# Exploring a minibinder for a bacterial GIY-YIG nuclease family protein

The target is a bacterial GIY-YIG nuclease family protein.

Target sequence: MSGERTRGVYVLWLEVSGEVRIGRLGRWRLDGGYAYVGSARGPGGFRRLQRHREVAEGRNPTRRWHIDFLLAVGAWRGAFILETDDPRMECRLARALAERLPPAIPRFGSSDCRCPTHLFAVPDVARFHRLIVELGLRPF

Starting minibinder: MTFKEWYELNKGNLYKLAEKLAEEYKKEIGAESFELKQAYYENIDIAQIRMFFYKNGKLIRRAALFAYMEDGEVIIKFSRKFGDFQ

Predicted structure:
């Protein structure tokens, strides 16, 4: 598993409060915890999470992806990872979360798949943590 | 008692329970061997023992035993299929 820890899928956990403009998705009012599903399939693997952290901490002004807009105004709460080489796992993970968590913003981060969204509300933190661990993810 | 305190006192007993469950489940699913990996995620107060079952050198099943606190009580849960999104 050590070599597999460099690539896979992840869930970011954020707190966001206020209105935010998310590229072409428009303006949205968010208030609470949110979970975002992404993948780290490139050669840098989970180092993509460091880039996300840099955006969240104000050290990277780039706004390329929907998640960048949330990271810029939100508070980073954590990340959870699952090592995998399966290219379909991001969408499978998003579908699994959709069974248990409310969708937050339609078409968020899901342009390359048929999932309604990769962003979900987290109304109950303890239940969210249990769901994430039961799905096979672990804290990063 | 906090969950952390419970875990420090009970992590050995939790592992023994996982061994018993894994041995029984191995027989039920026709596996030839299993491997256990224990973890404690202190930041989210969840403990787990992941179970990996093998047949003919191939992983055929993942299961897990979880422990966490809910409403002041420690809950221990055995998930017979772990990490399976289908």

The structures and binding effects below, however plausible, are computed predictions rather than measurements.

## 1. I44T and E70T

What do I44T and E70T do to affinity for the target?

Prediction: They reduce it sharply. In the starting design, our incumbent, Ile44 rests against the target's Phe80 and His129, while Glu70 forms a salt bridge with target Arg130. Threonine offers less hydrophobic surface and no charge, so either change could explain why no reliable complex emerges.

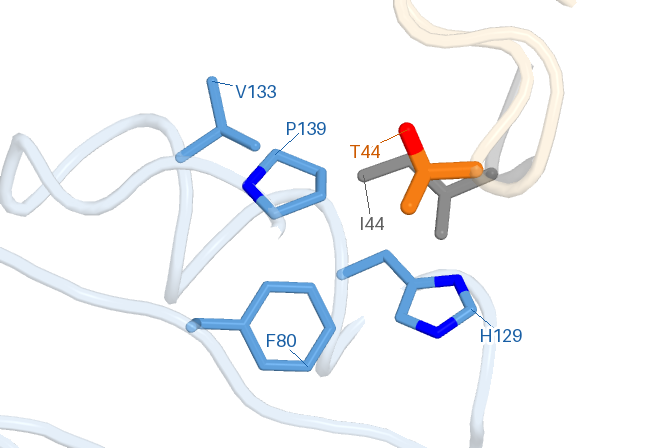
I44T on the incumbent's pose near Phe80 and His129, with the old side chain gray, the new one orange and target residues blue. Throughout, dashed lines are the polar contacts of just the one model drawn; the text counts only contacts that most of the models share.

## 2. I46E, Y68W and K77H

Would I46E, Y68W and K77H be a gain or a loss for binding?

Prediction: A large loss, with no dependable binding mode. Binder Ile46 normally nestles against target His129, Arg130 and Val133, where a carboxylate may be costly to bury. Tryptophan also enlarges binder Tyr68 beside Arg130, and the mostly neutral histidine is a poor substitute for Lys77's salt bridge to target Glu134.

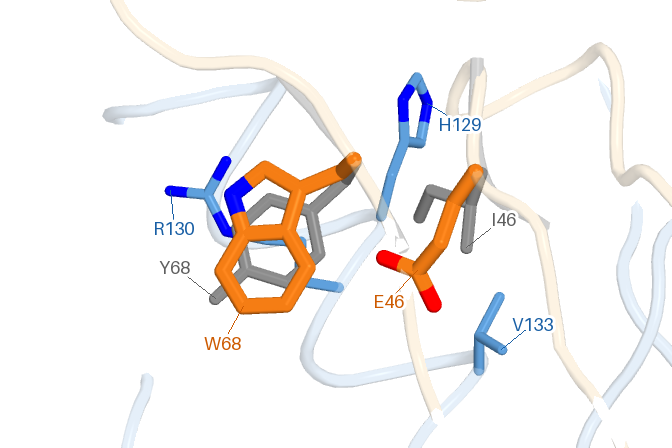
I46E and Y68W on the incumbent's pose, with target His129, Arg130 and Val133.

## 3. Y41M, I46Y and R50Y

Do Y41M, I46Y and R50Y give better affinity than the incumbent has?

Prediction: No, far poorer. The incumbent lays Tyr41 across target Val133, Arg138 and Pro139, and its Arg50 hydrogen-bonds to the target's Gly136 backbone. This mutant replaces both and puts a bulky ring at Ile46. Its placement is too uncertain to show which matters most.

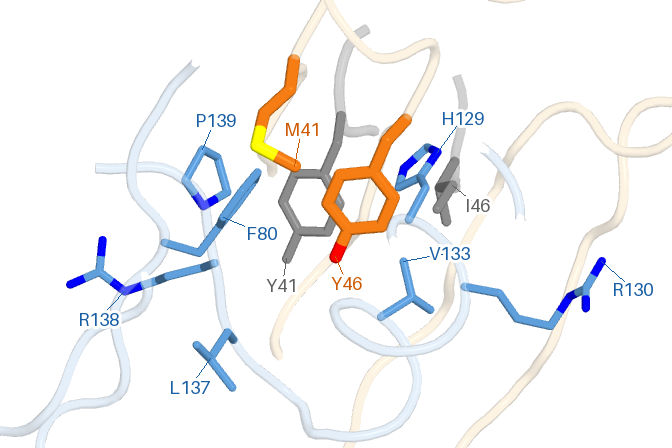
I46Y and Y41M near target His129, Val133, Arg138 and Pro139.

## 4. N43L, S79N and F82N

Is the N43L, S79N, F82N mutant a weaker or stronger partner?

Prediction: Stronger, it appears. Binder positions 43 and 79 previously made no lasting contact. Now Leu43, in a loop, meets target Trp13 and Phe80, and Asn79 hydrogen-bonds to the target's Glu134 backbone.

These additions may outweigh the costs: binder Asn82 only grazes target Glu134 and Gly136, where phenylalanine packed, and binder Arg50 and Gly83 lose their hydrogen bonds to the target backbone. All three changes enter the incumbent.

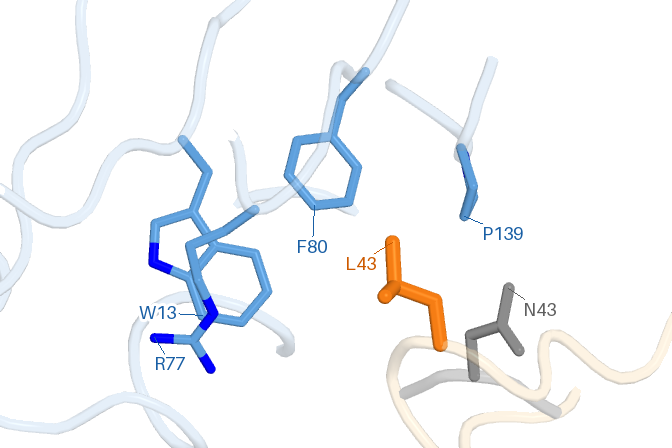
N43L with target Trp13 and Phe80.

## 5. F66V and K81T

What happens to affinity with F66V and K81T?

Prediction: It rises. Binder Val66, well suited to a strand, still touches target Val133 and Glu134 as phenylalanine did. Binder position 81 has no persistent contact before or after.

Binder Gln48 gains hydrogen bonds to the backbone of target Val133 and Leu137, although Leu43 loses its recent contacts. Perhaps the smaller residue at 66 lets the sheet settle closer. Both changes are kept.

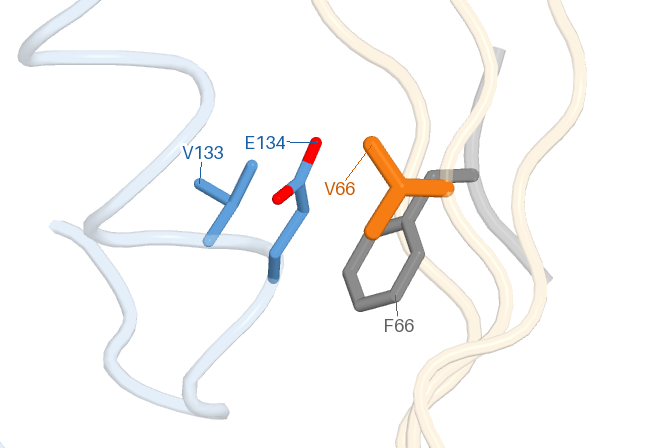
F66V beside target Val133 and Glu134.

## 6. Y41K, Q48W and N79Y

Do Y41K, Q48W and N79Y add up to a gain or a loss?

Prediction: A heavy loss, leaving no credible docking. Large rings replace the binder's Gln48 and Asn79 amides, which bonded to the target backbone at Val133, Leu137 and Glu134. Lysine at 41 also trades a flat packing surface for a positive charge that may repel target Arg138.

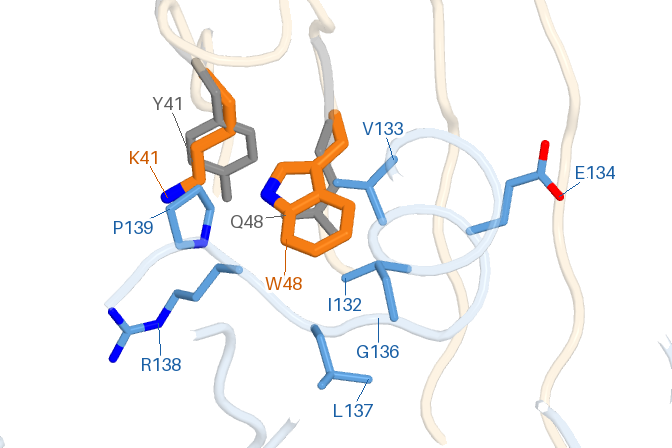
Q48W and Y41K on the incumbent's pose, near target Val133, Leu137 and Arg138.

## 7. Y68L and F85T

Do Y68L and F85T improve on the incumbent's affinity?

Prediction: No, it is much poorer. Binder Phe85 reaches from a loop into a hydrophobic patch of target Met89, Leu93, Ala96 and Leu135, which threonine is probably too small and polar to cover. Binder Tyr68's ring against target Arg130 also goes, and the mutant has no well-defined pose.

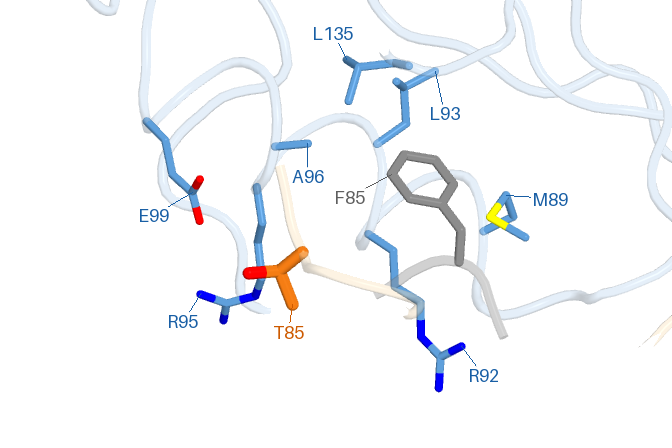
F85T on the incumbent's pose, among target Met89, Leu93, Ala96 and Leu135.

## 8. I46P and R62M

Do I46P and R62M make a weaker or stronger partner?

Prediction: Much weaker, it appears, with no trustworthy complex. Proline lacks a backbone NH and may distort the binder strand that presents Ile46. Binder Arg62 lies against target Leu82 and hydrogen-bonds to the Glu83 backbone, a bond methionine's side chain cannot supply.

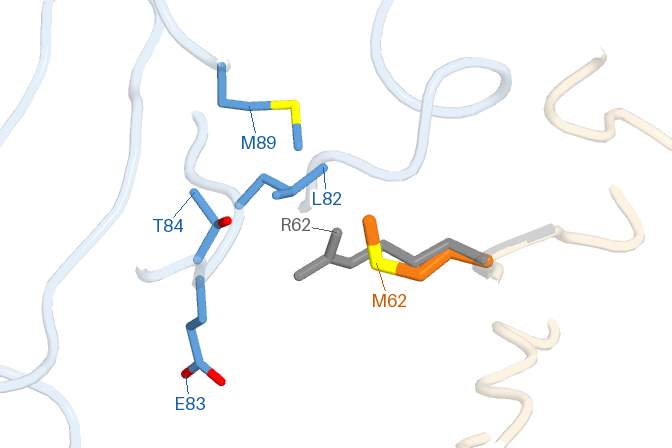
R62M on the incumbent's pose, beside target Leu82 and Glu83.

## 9. I44N and V66W

How do I44N and V66W affect affinity?

Prediction: They reduce it greatly. The binder shifts: position 44 moves from target His129 to Pro139, and Trp66 keeps Val133 but swaps Glu134 for Gly136, Leu137 and Arg138. Meanwhile, binder Ile46 loses target His129 and Arg130. The big indole may gain its contacts by displacing its neighbours, though Asn44 could contribute.

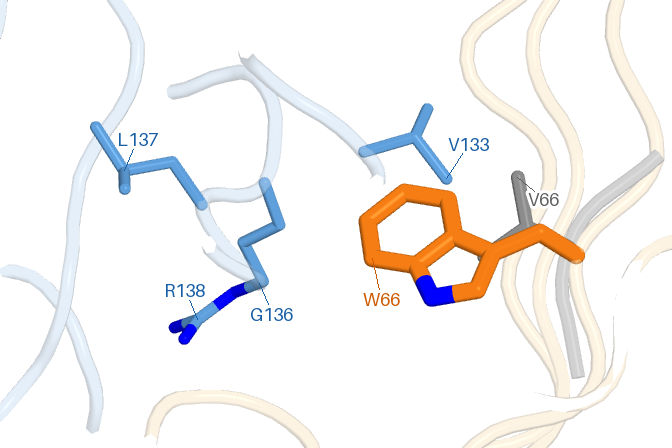
V66W with target Val133, Gly136, Leu137 and Arg138, the old binder laid onto the new pose.

## 10. G12D, V66A and D84E

Would G12D, V66A and D84E be a gain or a loss?

Prediction: Neither one, so the incumbent stays. Binder Ala66 only brushes target Val133 and Glu134, and Lys77's salt bridge disappears. Possibly compensating, binder position 84 goes from marginal contact to a backbone hydrogen bond with target Arg92. Position 12, in the binder's first helix, engages the target in neither design.

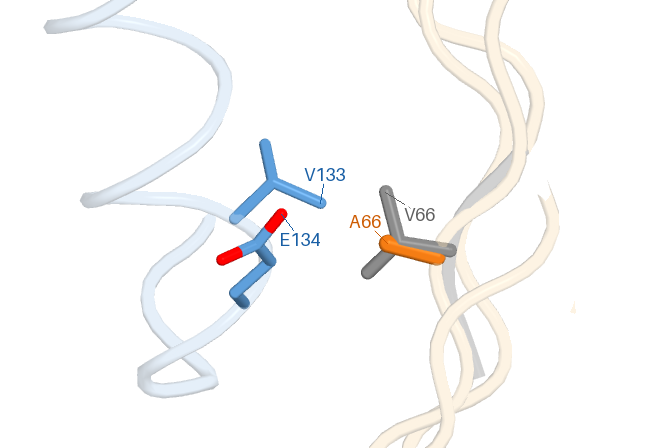
V66A beside target Val133 and Glu134.

## 11. Q48T and M69D

Do Q48T and M69D give better affinity than the incumbent's?

Prediction: No, far poorer. Binder Thr48 seems too short for glutamine's hydrogen bonds to the target's Val133 and Leu137 backbone. Binder position 69, previously just skimming target Arg130, gains a backbone hydrogen bond to it as aspartate. That and other new bonds apparently cannot compensate, and binder Tyr41, Arg62 and Val66 each lose some packing.

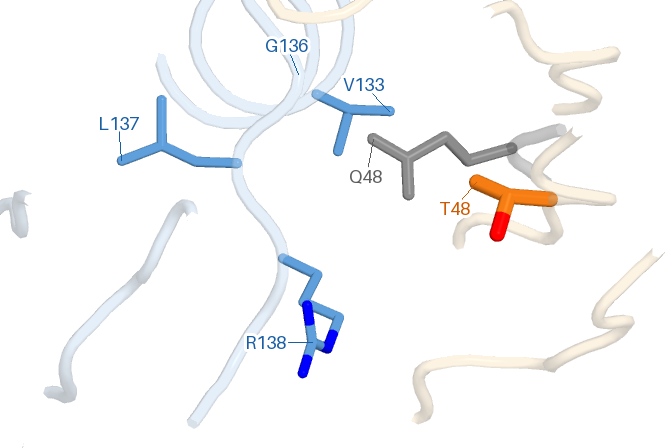
Q48T near target Val133 and Leu137.

## 12. R50K and K77M

Is the R50K, K77M mutant a weaker or stronger partner?

Prediction: Far weaker, it appears, and its position is unresolved. Binder Arg50 now sits near the like-charged target Arg138, and lysine retains that charge. Methionine at 77 cannot form the salt bridge to target Glu134. That is a tempting explanation, but mutant 10 loses the bridge without an overall penalty.

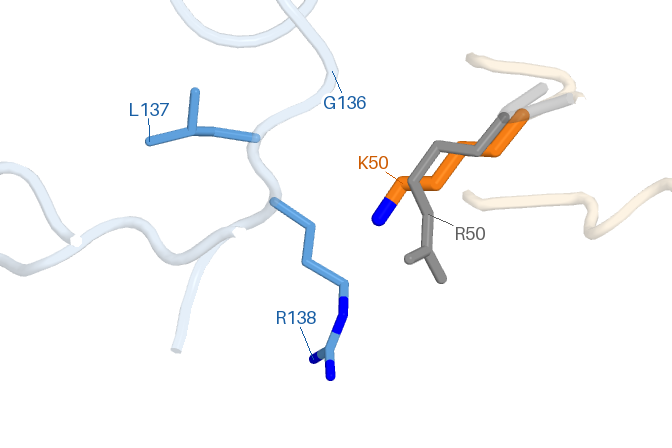
R50K on the incumbent's pose, near target Arg138.

## 13. G12D and A64T

What do G12D and A64T do to affinity?

Prediction: They raise it. Binder Ala64 scarcely reached target Val133 and Glu134, whereas threonine, a good strand residue with a hydroxyl, hydrogen-bonds to the Glu134 backbone. Binder Asn79 gives up its own bond there.

Asp12 again has no lasting target contact, making Thr64 the likelier contributor, though neither is tested alone. Both join the incumbent.

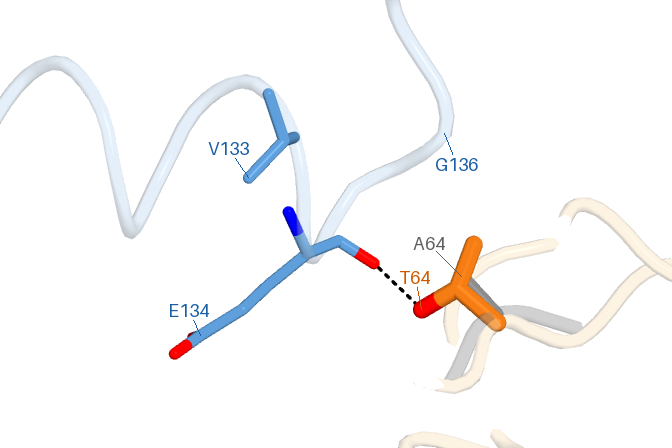
A64T with target Val133, Glu134 and Gly136.

## 14. Y41E and K77R

Are Y41E and K77R a gain or a loss for binding?

Prediction: A large loss. Glutamate might seem a match for target Arg138, but binder Glu41 touches only Pro139, abandoning tyrosine's packing on Val133 and Arg138. Binder Arg77 keeps lysine's charge yet hardly meets target Glu134. Shape seems to matter as well as charge.

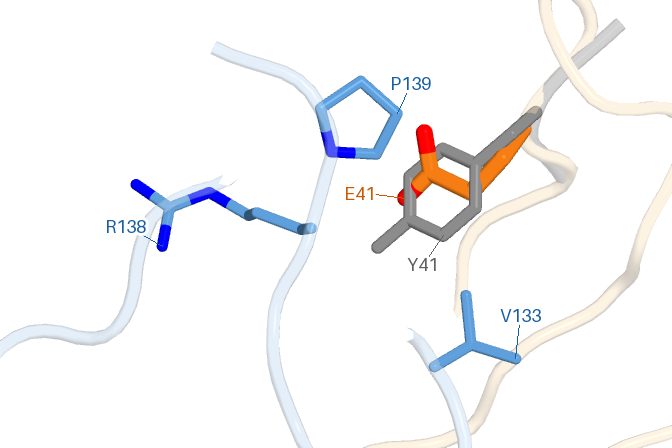
Y41E near target Val133, Arg138 and Pro139.

## 15. M69H, K77I and F85W

Do M69H, K77I and F85W beat the incumbent's affinity?

Prediction: No, they fall far short, giving no convincing pose. Isoleucine removes binder Lys77's charge beside target Glu134, and tryptophan may overfill the patch holding Phe85. Binder Met69 had only slight contact with target Arg130, so histidine's role is unclear.

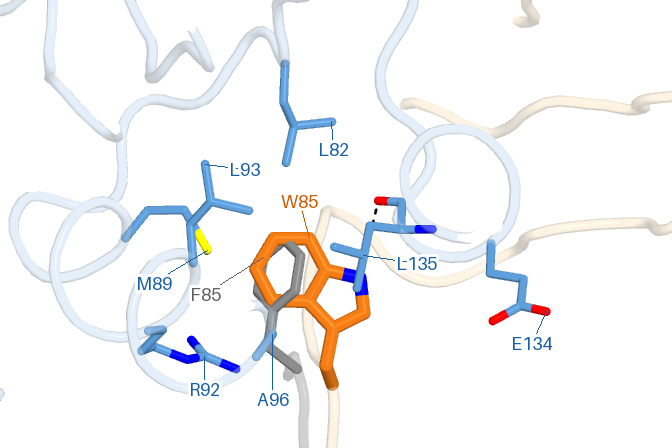
F85W among target Met89, Arg92, Leu93, Ala96 and Leu135.

## 16. Y41L and R50Q

Do Y41L and R50Q yield a weaker or stronger partner?

Prediction: Much weaker, it appears, with no reliable arrangement. Glutamine should ease any repulsion between binder Arg50 and target Arg138, but no benefit shows. Leucine is hydrophobic, yet may not match Tyr41's broad ring across target Val133, Arg138 and Pro139.

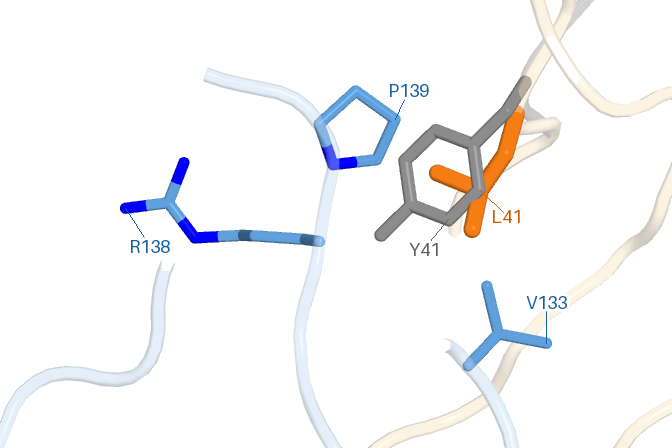
Y41L on the incumbent's pose, with target Val133, Arg138 and Pro139.

## What this target wants

The best design is mutant 13, carrying G12D, N43L, A64T, F66V, S79N, K81T and F82N. It is predicted to bind far better than the start, with a confidently modelled interface.

Final sequence: MTFKEWYELNKDNLYKLAEKLAEEYKKEIGAESFELKQAYYELIDIAQIRMFFYKNGKLIRRATLVAYMEDGEVIIKFNRTNGDFQ

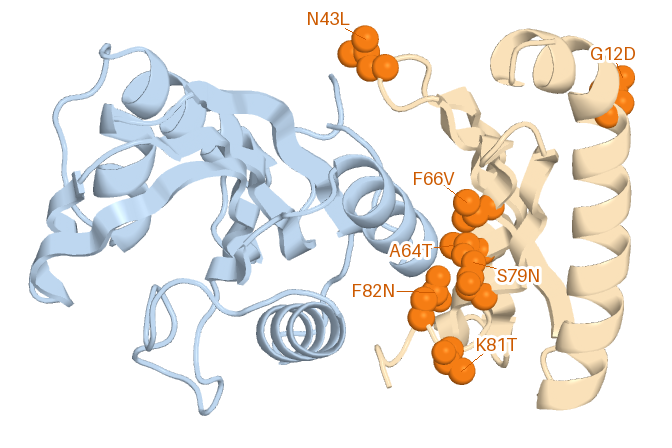
The final complex, with the target pale blue, the binder pale orange and side chains that differ from the start as orange spheres.

The predictions favor a binder sheet covering the target from His129 to Pro139. Its packing comes from an aromatic Tyr41, branched hydrophobic Ile44 and Ile46, a compact Val66, and Tyr68 against target Arg130. Phe85 covers the neighbouring patch around target Met89, Leu93 and Leu135.

They also favor polar side chains that reach exposed target backbone: Gln48 for Val133 and Leu137, Thr64 for Glu134, and Arg62 for Glu83. Binder Glu70 and Lys77 complement the charges of target Arg130 and Glu134.

Mutants that replace binder Tyr41, Ile46, Gln48, Lys77 or Phe85, or put tryptophan at 66, all fare poorly in the predictions. So do those replacing Arg50, although its final contact does not explain why. Because the changes always come in groups, these are patterns to avoid, and the cost of each single change remains uncertain.